An arginine stands out on the helical face of this target, a plasmid stabilization system protein from Clostridia. Its long side chain offers both a positive charge and a greasy stem, and nearby lies a patch of alanines, leucines and isoleucine bordered by aspartates.

Target sequence: MQYRLRVTREASEDVTGLAGYIARKFANIDAALNFLDKYDKEVQRLTNFPFGYRGVSFEYRGYEIRIKSFGTYNVFFTVDIAEKQVFVLRVLKDRQDWKTILGSQDEYHFE

Starting binder, a 78-residue minibinder: MKKKEKEEEDEEEEEEIEEIEEEVKILEEFYDALMKRLPEAMKTSGDPDVPERWGKIAKFLYKEILEVAEELEEERKR

Folding the sequences together gives this model.
Amino acid sequence: MQYRLRVTREASEDVTGLAGYIARKFANIDAALNFLDKYDKEVQRLTNFPFGYRGVSFEYRGYEIRIKSFGTYNVFFTVDIAEKQVFVLRVLKDRQDWKTILGSQDEYHFE
Amino acid sequence: MKKKEKEEEDEEEEEEIEEIEEEVKILEEFYDALMKRLPEAMKTSGDPDVPERWGKIAKFLYKEILEVAEELEEERKR
Repeated sequence: MQYRLRVTREASEDVTGLAGYIARKFANIDAALNFLDKYDKEVQRLTNFPFGYRGVSFEYRGYEIRIKSFGTYNVFFTVDIAEKQVFVLRVLKDRQDWKTILGSQDEYHFE
Repeated sequence: MKKKEKEEEDEEEEEEIEEIEEEVKILEEFYDALMKRLPEAMKTSGDPDVPERWGKIAKFLYKEILEVAEELEEERKR
């Protein structure tokens, strides 16, 4: 079963900021491109078995927010079973205070 | 001496400017590399959403470049 992947503006900005930081911090464009490739593969994999990842104690529009880790990063997403959609809400580094971020944010943008 | 102290401040300012200049150059090269990959992603992807995601990243990267370039301009004014 395959779900349609939807990525919020917030998640896209997260990913861009992380990749830009990698490029600048290490003066390494290849590392930034590799991060983007890995990120894209990891979010695409959500479309096959999105329920294989644990929930966290937050919701978006009544859907449980789930977490998928890759490297030192976490992808936060929800699953709409009825419409067969996966919504990627945020992509944060593992040491970021995602509890405060997710707990204080109740609106996401898909454009 | 005040002359020596002034020279140390000038050296720190030059180092900060050079660092920001290098960051802008790296981000511009990253943007160019990403833009070169968009046509390939459009040709080889079986999922039309992949080019759309890459396009959004390129858009936000361009905005980041403008922000860092603005930081560079502000640093040069000090």

All the structures and binding outcomes here are predictions, with no affinity measurements behind them.

## Trial 1: positions 27 and 60

Leu27→Arg/Phe60→Thr sent computed binding sharply down. Leu27, on the binder's first helix, had rested against that arginine, target Arg24, while Phe60, on the second, covered target Arg9, Ser12, Glu13 and Thr16. No reliable pose emerged, so charge repulsion at 27 is only a plausible explanation.

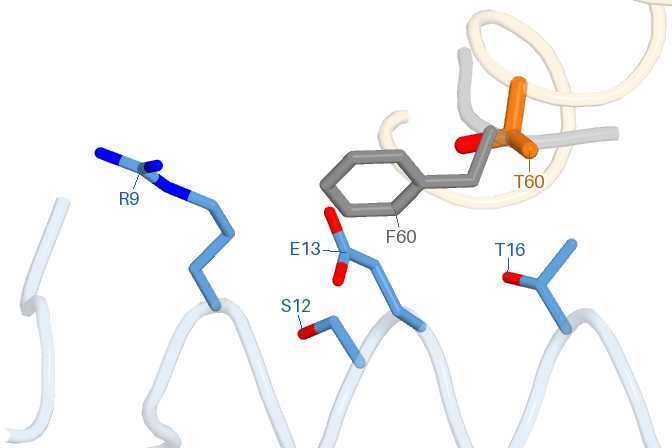
Phe60→Thr beside target Arg9, Ser12, Glu13 and Thr16, with the old side chain gray, the new one orange and target residues blue. Only one of the repeated predictions is pictured each time, with dashes for its possible hydrogen bonds; the description keeps to bonds found in a majority of the models.

## Trial 2: positions 23 and 54

Glu23→Asp/Trp54→Tyr was predicted to strengthen binding. The shorter acid kept the salt bridge to target Arg24. Trp54 had leaned on target Leu36, whereas tyrosine hydrogen-bonded to target Asp37 and lay against Asp40. A hydroxyl plausibly suits that acidic border, though neither swap was tested alone. Both were carried forward.

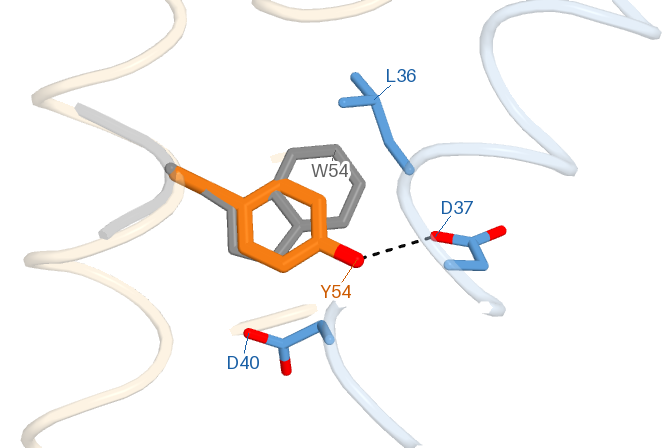
Trp54→Tyr near target Leu36, Asp37 and Asp40.

## Trial 3: positions 27 and 64

Leu27→Glu/Glu64→Met was expected to hurt badly, and the placement became uncertain. Leu27 had covered target Gly20 and Arg24, and Glu64 had paired with Arg24's charge. Glycine leaves backbone exposed, probably a poor place to bury a carboxylate, but the removed salt bridge could also have mattered.

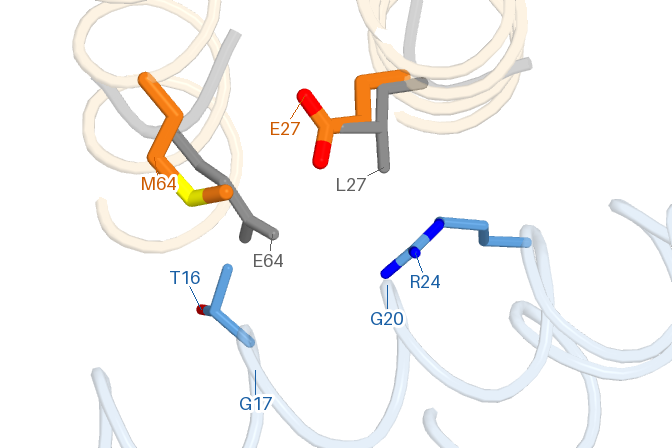
Leu27→Glu/Glu64→Met with target Thr16, Gly17, Gly20 and Arg24.

## Trial 4: positions 26 and 27

With Ile26→Ala/Leu27→Ile, computed binding fell steeply. Ile26 had spanned target Ala23, Arg24 and Ala27, beside Leu27's contact with target Gly20. No dependable pose remained. Small target side chains leave the binder to supply the bulk, which alanine probably could not do.

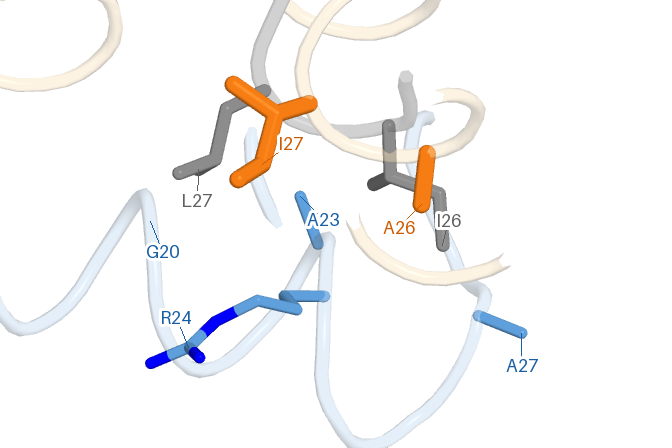
Ile26→Ala/Leu27→Ile against target Gly20, Ala23, Arg24 and Ala27.

## Trial 5: positions 27 and 56

Leu27→Lys/Lys56→Gln was predicted to destabilize the complex severely, leaving its arrangement unclear. Lys56 had only grazed target Val7, Ser12 and Phe110. Suspicion therefore fell more on position 27, where a positive charge replaced hydrophobic packing beside target Arg24.

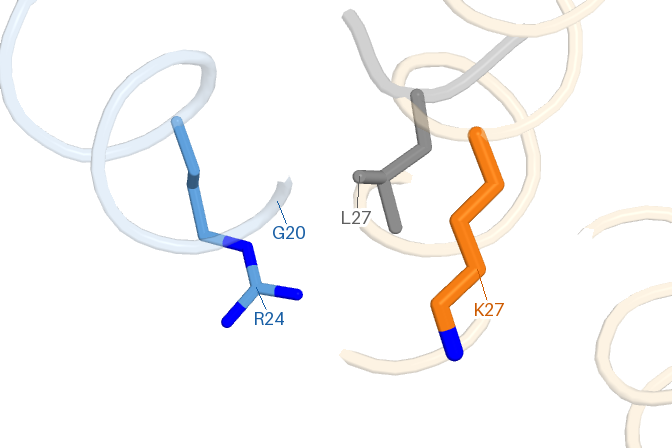
Leu27→Lys next to target Gly20 and Arg24.

## Trial 6: positions 60 and 68

Computed binding went up with Phe60→Asn/Val68→Phe. Asn60 traded the ring's broad coverage for a hydrogen bond to target Ser12, still touching Thr16. Phe68 reached target Arg24, where valine had made no lasting contact.

Elsewhere, binder Leu34 met target Leu36 and binder Lys56 met target Glu111, while binder Glu64 lost its salt bridge. An amide suits small polar neighbors and a ring suits arginine's flat end, so either swap may have contributed. This became the best design so far.

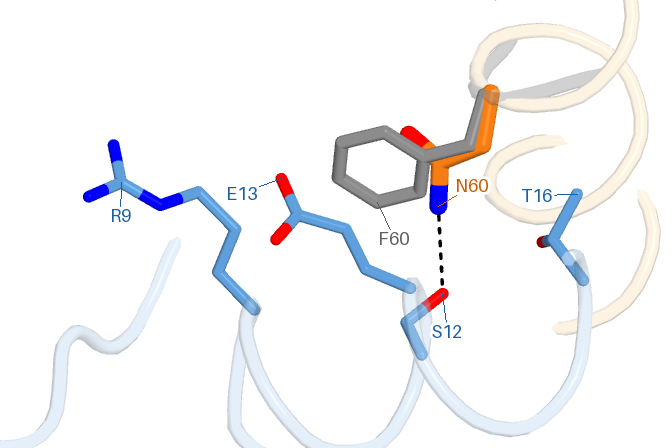
Phe60→Asn facing target Arg9, Ser12, Glu13 and Thr16.

## Trial 7: positions 30 and 53

Phe30→Tyr/Arg53→Tyr was predicted to weaken binding greatly. Phe30 had nestled among target Ala19, Ala23, Ile29, Ala32, Leu33 and Leu36, while Arg53 touched target Leu5 and formed a salt bridge with Asp40. The variant could not be placed reliably. Burying a hydroxyl and removing a charge pair could each have been costly.

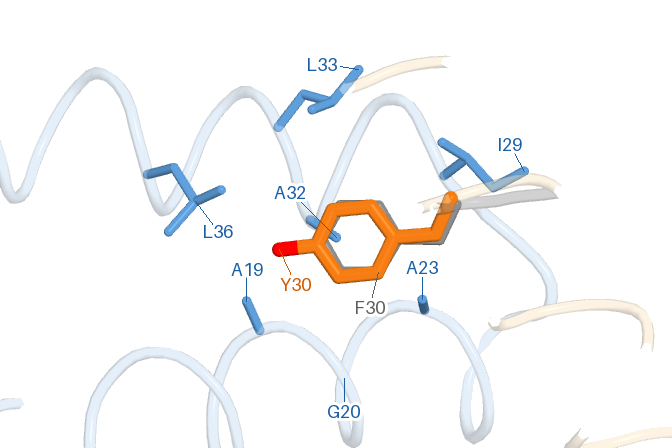
Phe30→Tyr among target Ala19, Ala23, Ile29, Ala32, Leu33 and Leu36.

## Trial 8: positions 28 and 37

Glu28→Thr/Arg37→Lys left computed binding essentially unchanged. Position 28 stayed clear of the target. Lysine preserved Arg37's salt bridge to target Asp37 but lost its contact with target Leu33, suggesting that this packing was dispensable. The swaps were not kept.

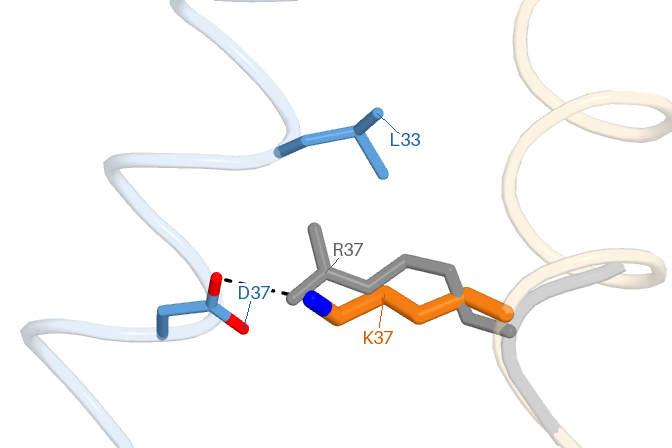
Arg37→Lys beside target Leu33 and Asp37.

## Trial 9: positions 30 and 54

A large drop in computed binding followed Phe30→Met/Tyr54→Lys, with no trustworthy pose. Flexible methionine may have filled the hydrophobic patch less well than a rigid ring. Lysine might seem suited to target Asp37 and Asp40, but it replaced a tyrosine that already engaged both.

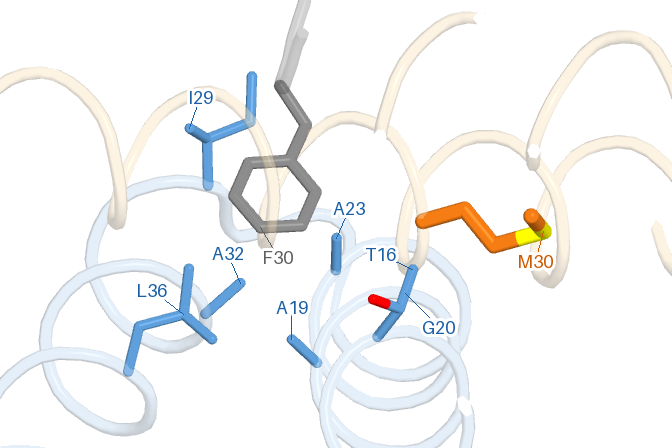
Phe30→Met laid onto the earlier design's pose, near target Ala19, Ala23, Ile29, Ala32 and Leu36.

## Trial 10: positions 61 and 68

Leu61→Ala/Phe68→Trp was expected to hurt considerably. Leu61 had only brushed target Thr16, and Phe68 had lain on target Arg24. The new pose was uncertain, and the old contacts explain little. Perhaps tryptophan was too bulky, or Leu61 supported the binder's own fold.

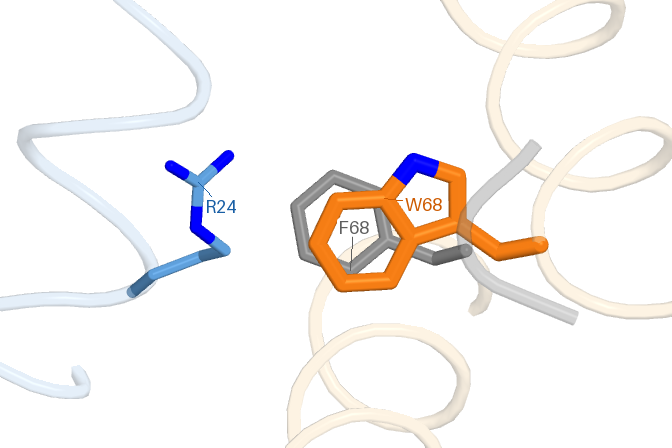
Phe68→Trp at target Arg24.

## Trial 11: positions 27 and 64

Leu27→Ala/Glu64→Asp was predicted to destabilize the complex heavily, and no convincing pose was found. By now Glu64 only skimmed target Thr16, Gly17 and Arg24. The likelier loss was leucine's reach across target Gly20 and Arg24, which a methyl group could hardly match.

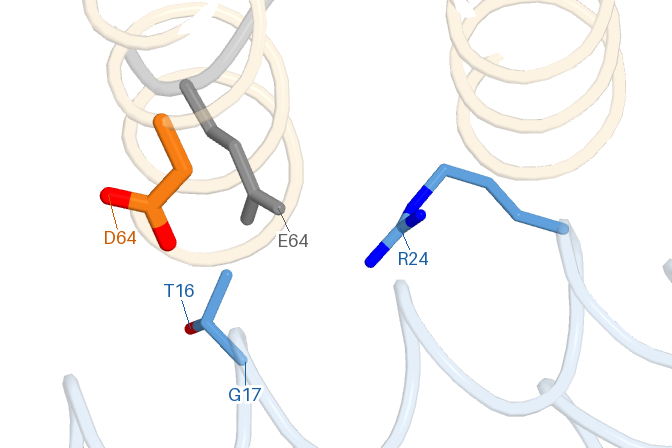
Glu64→Asp laid onto the earlier design's pose, with target Thr16, Gly17 and Arg24.

## Trial 12: positions 37 and 53

Computed binding plunged with Arg37→Met/Arg53→Gly. Methionine still touched target Leu33 but could not pair with Asp37, and glycine gave up target Leu5 and Asp40. Binder Tyr54 and Leu34 also lost their contacts. Gains elsewhere, including a salt bridge from binder Asp49 to target Arg4, did not compensate. The acidic border appeared to need positive partners, though glycine may also have loosened the helix.

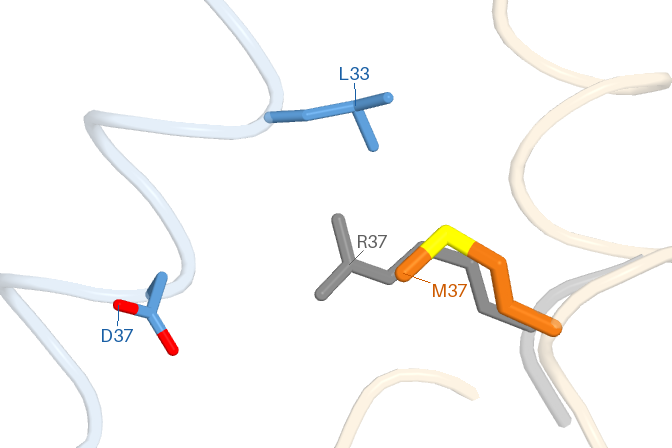
Arg37→Met beside target Leu33 and Asp37.

## Trial 13: positions 33 and 53

Ala33→Gly/Arg53→Tyr was predicted to weaken binding substantially. Glycine lost alanine's faint contact with target Ile29 and Leu33. Tyr53 hydrogen-bonded to the backbone of target Leu36 and lay against Tyr39 and Asp40, but the salt bridge was gone. Binder Leu34 and Tyr54 also lost packing. The new contacts apparently could not replace the charge pair, although another helix glycine complicated that reading.

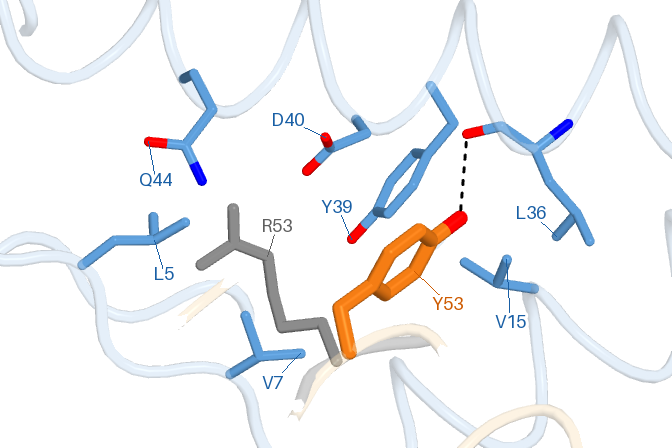
Arg53→Tyr with target Leu5, Leu36, Tyr39 and Asp40.

## Trial 14: positions 56 and 75

Lys56→Thr/Glu75→Val made no real difference to computed binding. Threonine left target Glu111 and just grazed Ser12, while position 75 remained outside the interface. Binder Asn60's hydrogen bond to target Ser12 also vanished, so neither lost contact seemed essential. The best design so far stood.

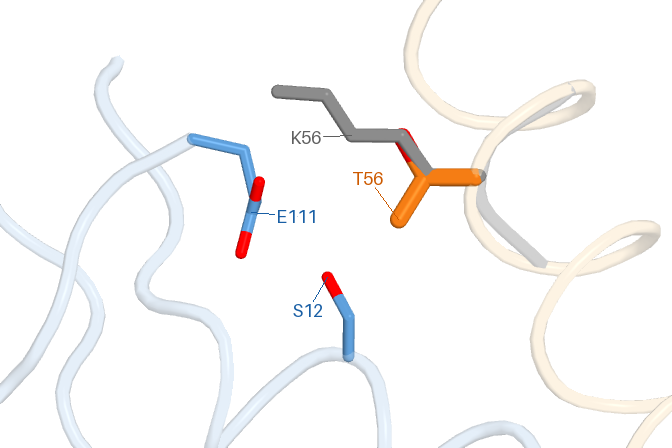
Lys56→Thr near target Ser12 and Glu111.

## Trial 15: positions 23 and 27

Asp23→Lys/Leu27→Phe was expected to hurt severely and gave no credible pose. Lysine put a like charge where aspartate had paired with target Arg24. Phenylalanine, though hydrophobic, may have been too large for leucine's place over target Gly20.

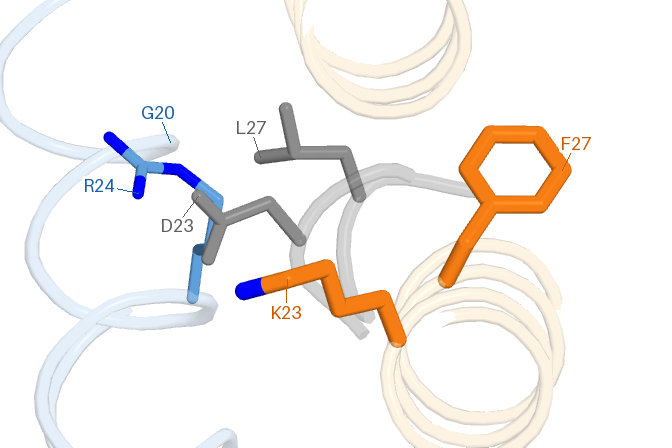
Asp23→Lys/Leu27→Phe against target Gly20 and Arg24.

## Trial 16: positions 29 and 54

With Glu29→Ser/Tyr54→Arg, computed binding went far down. Serine lost glutamate's packing on target Ile29. Arg54 touched target Leu36 and formed a salt bridge with Asp40, replacing tyrosine's hydrogen bond to target Asp37, and binder Asn60 let go of target Ser12. As with lysine in trial 9, a positive charge seemed a poor substitute for the ring, though the accompanying swaps could share the blame.

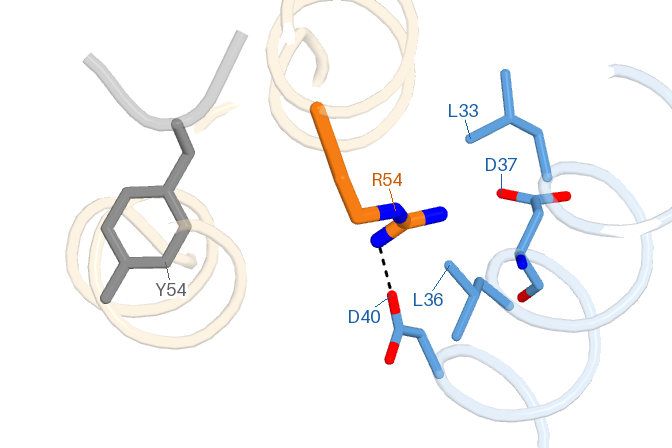
Tyr54→Arg with the old binder laid onto the new pose, near target Leu33, Leu36, Asp37 and Asp40.

## Trial 17: positions 27 and 64

Leu27→Ile/Glu64→Asp was predicted to weaken binding. Isoleucine still covered target Gly20 and Arg24, and Asp64 only brushed target Thr16. Binder Asn60 and Leu61 gained interactions with that threonine, but binder Phe68 left target Arg24 and Lys56 left target Glu111.

This variant differed from trial 11 only at position 27 and suffered less, so isoleucine outperformed alanine there, presumably through its bulk. It also hinted that Ile26→Ala contributed to the larger drop in trial 4.

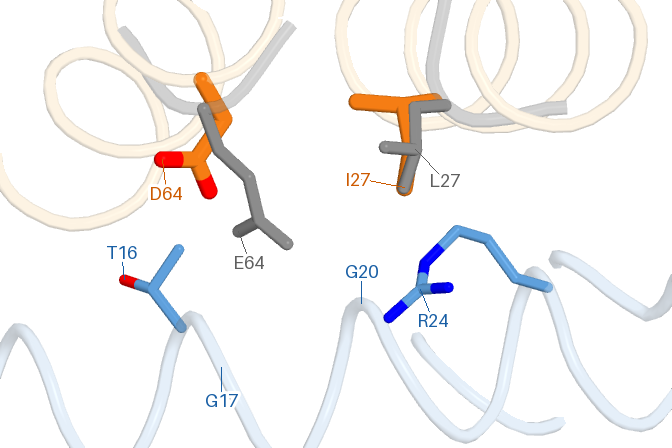
Leu27→Ile/Glu64→Asp with target Thr16, Gly17, Gly20 and Arg24.

## What this target wants

The best design overall came from trial 6 and carried Glu23→Asp/Trp54→Tyr/Phe60→Asn/Val68→Phe. Its computed binding was far above the starting design's, with a confidently modelled interface.

Final binder: MKKKEKEEEDEEEEEEIEEIEEDVKILEEFYDALMKRLPEAMKTSGDPDVPERYGKIAKNLYKEILEFAEELEEERKR

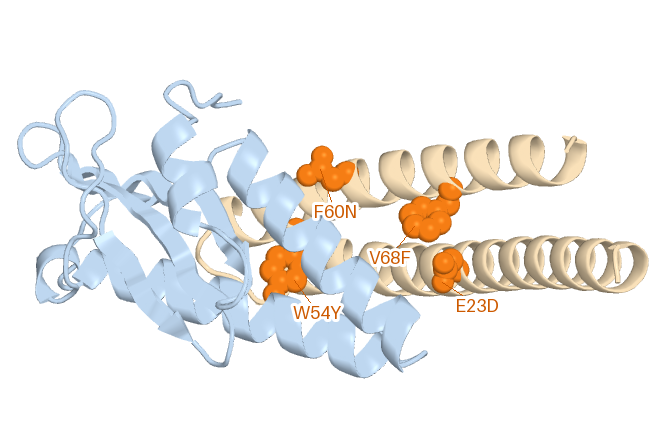
The final complex, with the target pale blue, the binder pale orange and side chains that differ from the start as orange spheres.

Because swaps came in pairs, the preferences at individual positions are inferences. The predictions favor a hydrophobic center, with binder Phe30 in the alanine- and leucine-rich patch, flanked by Ile26, Leu34 and Ile57, and with Leu27 over target Gly20. Around target Arg24, they favor an acid at binder position 23 and phenylalanine at 68.

Along the border formed by target Asp37 and Asp40, they favor arginine or lysine at binder position 37, arginine at 53 and tyrosine at 54. A small polar asparagine fits at binder position 60, while 28, 56 and 75 look more forgiving.

The predictions argue against charge or a marked size change at binder position 27, replacing Phe30, trimming Ile26 or Glu29, removing Arg53's charge, and putting positive residues at 23 or 54.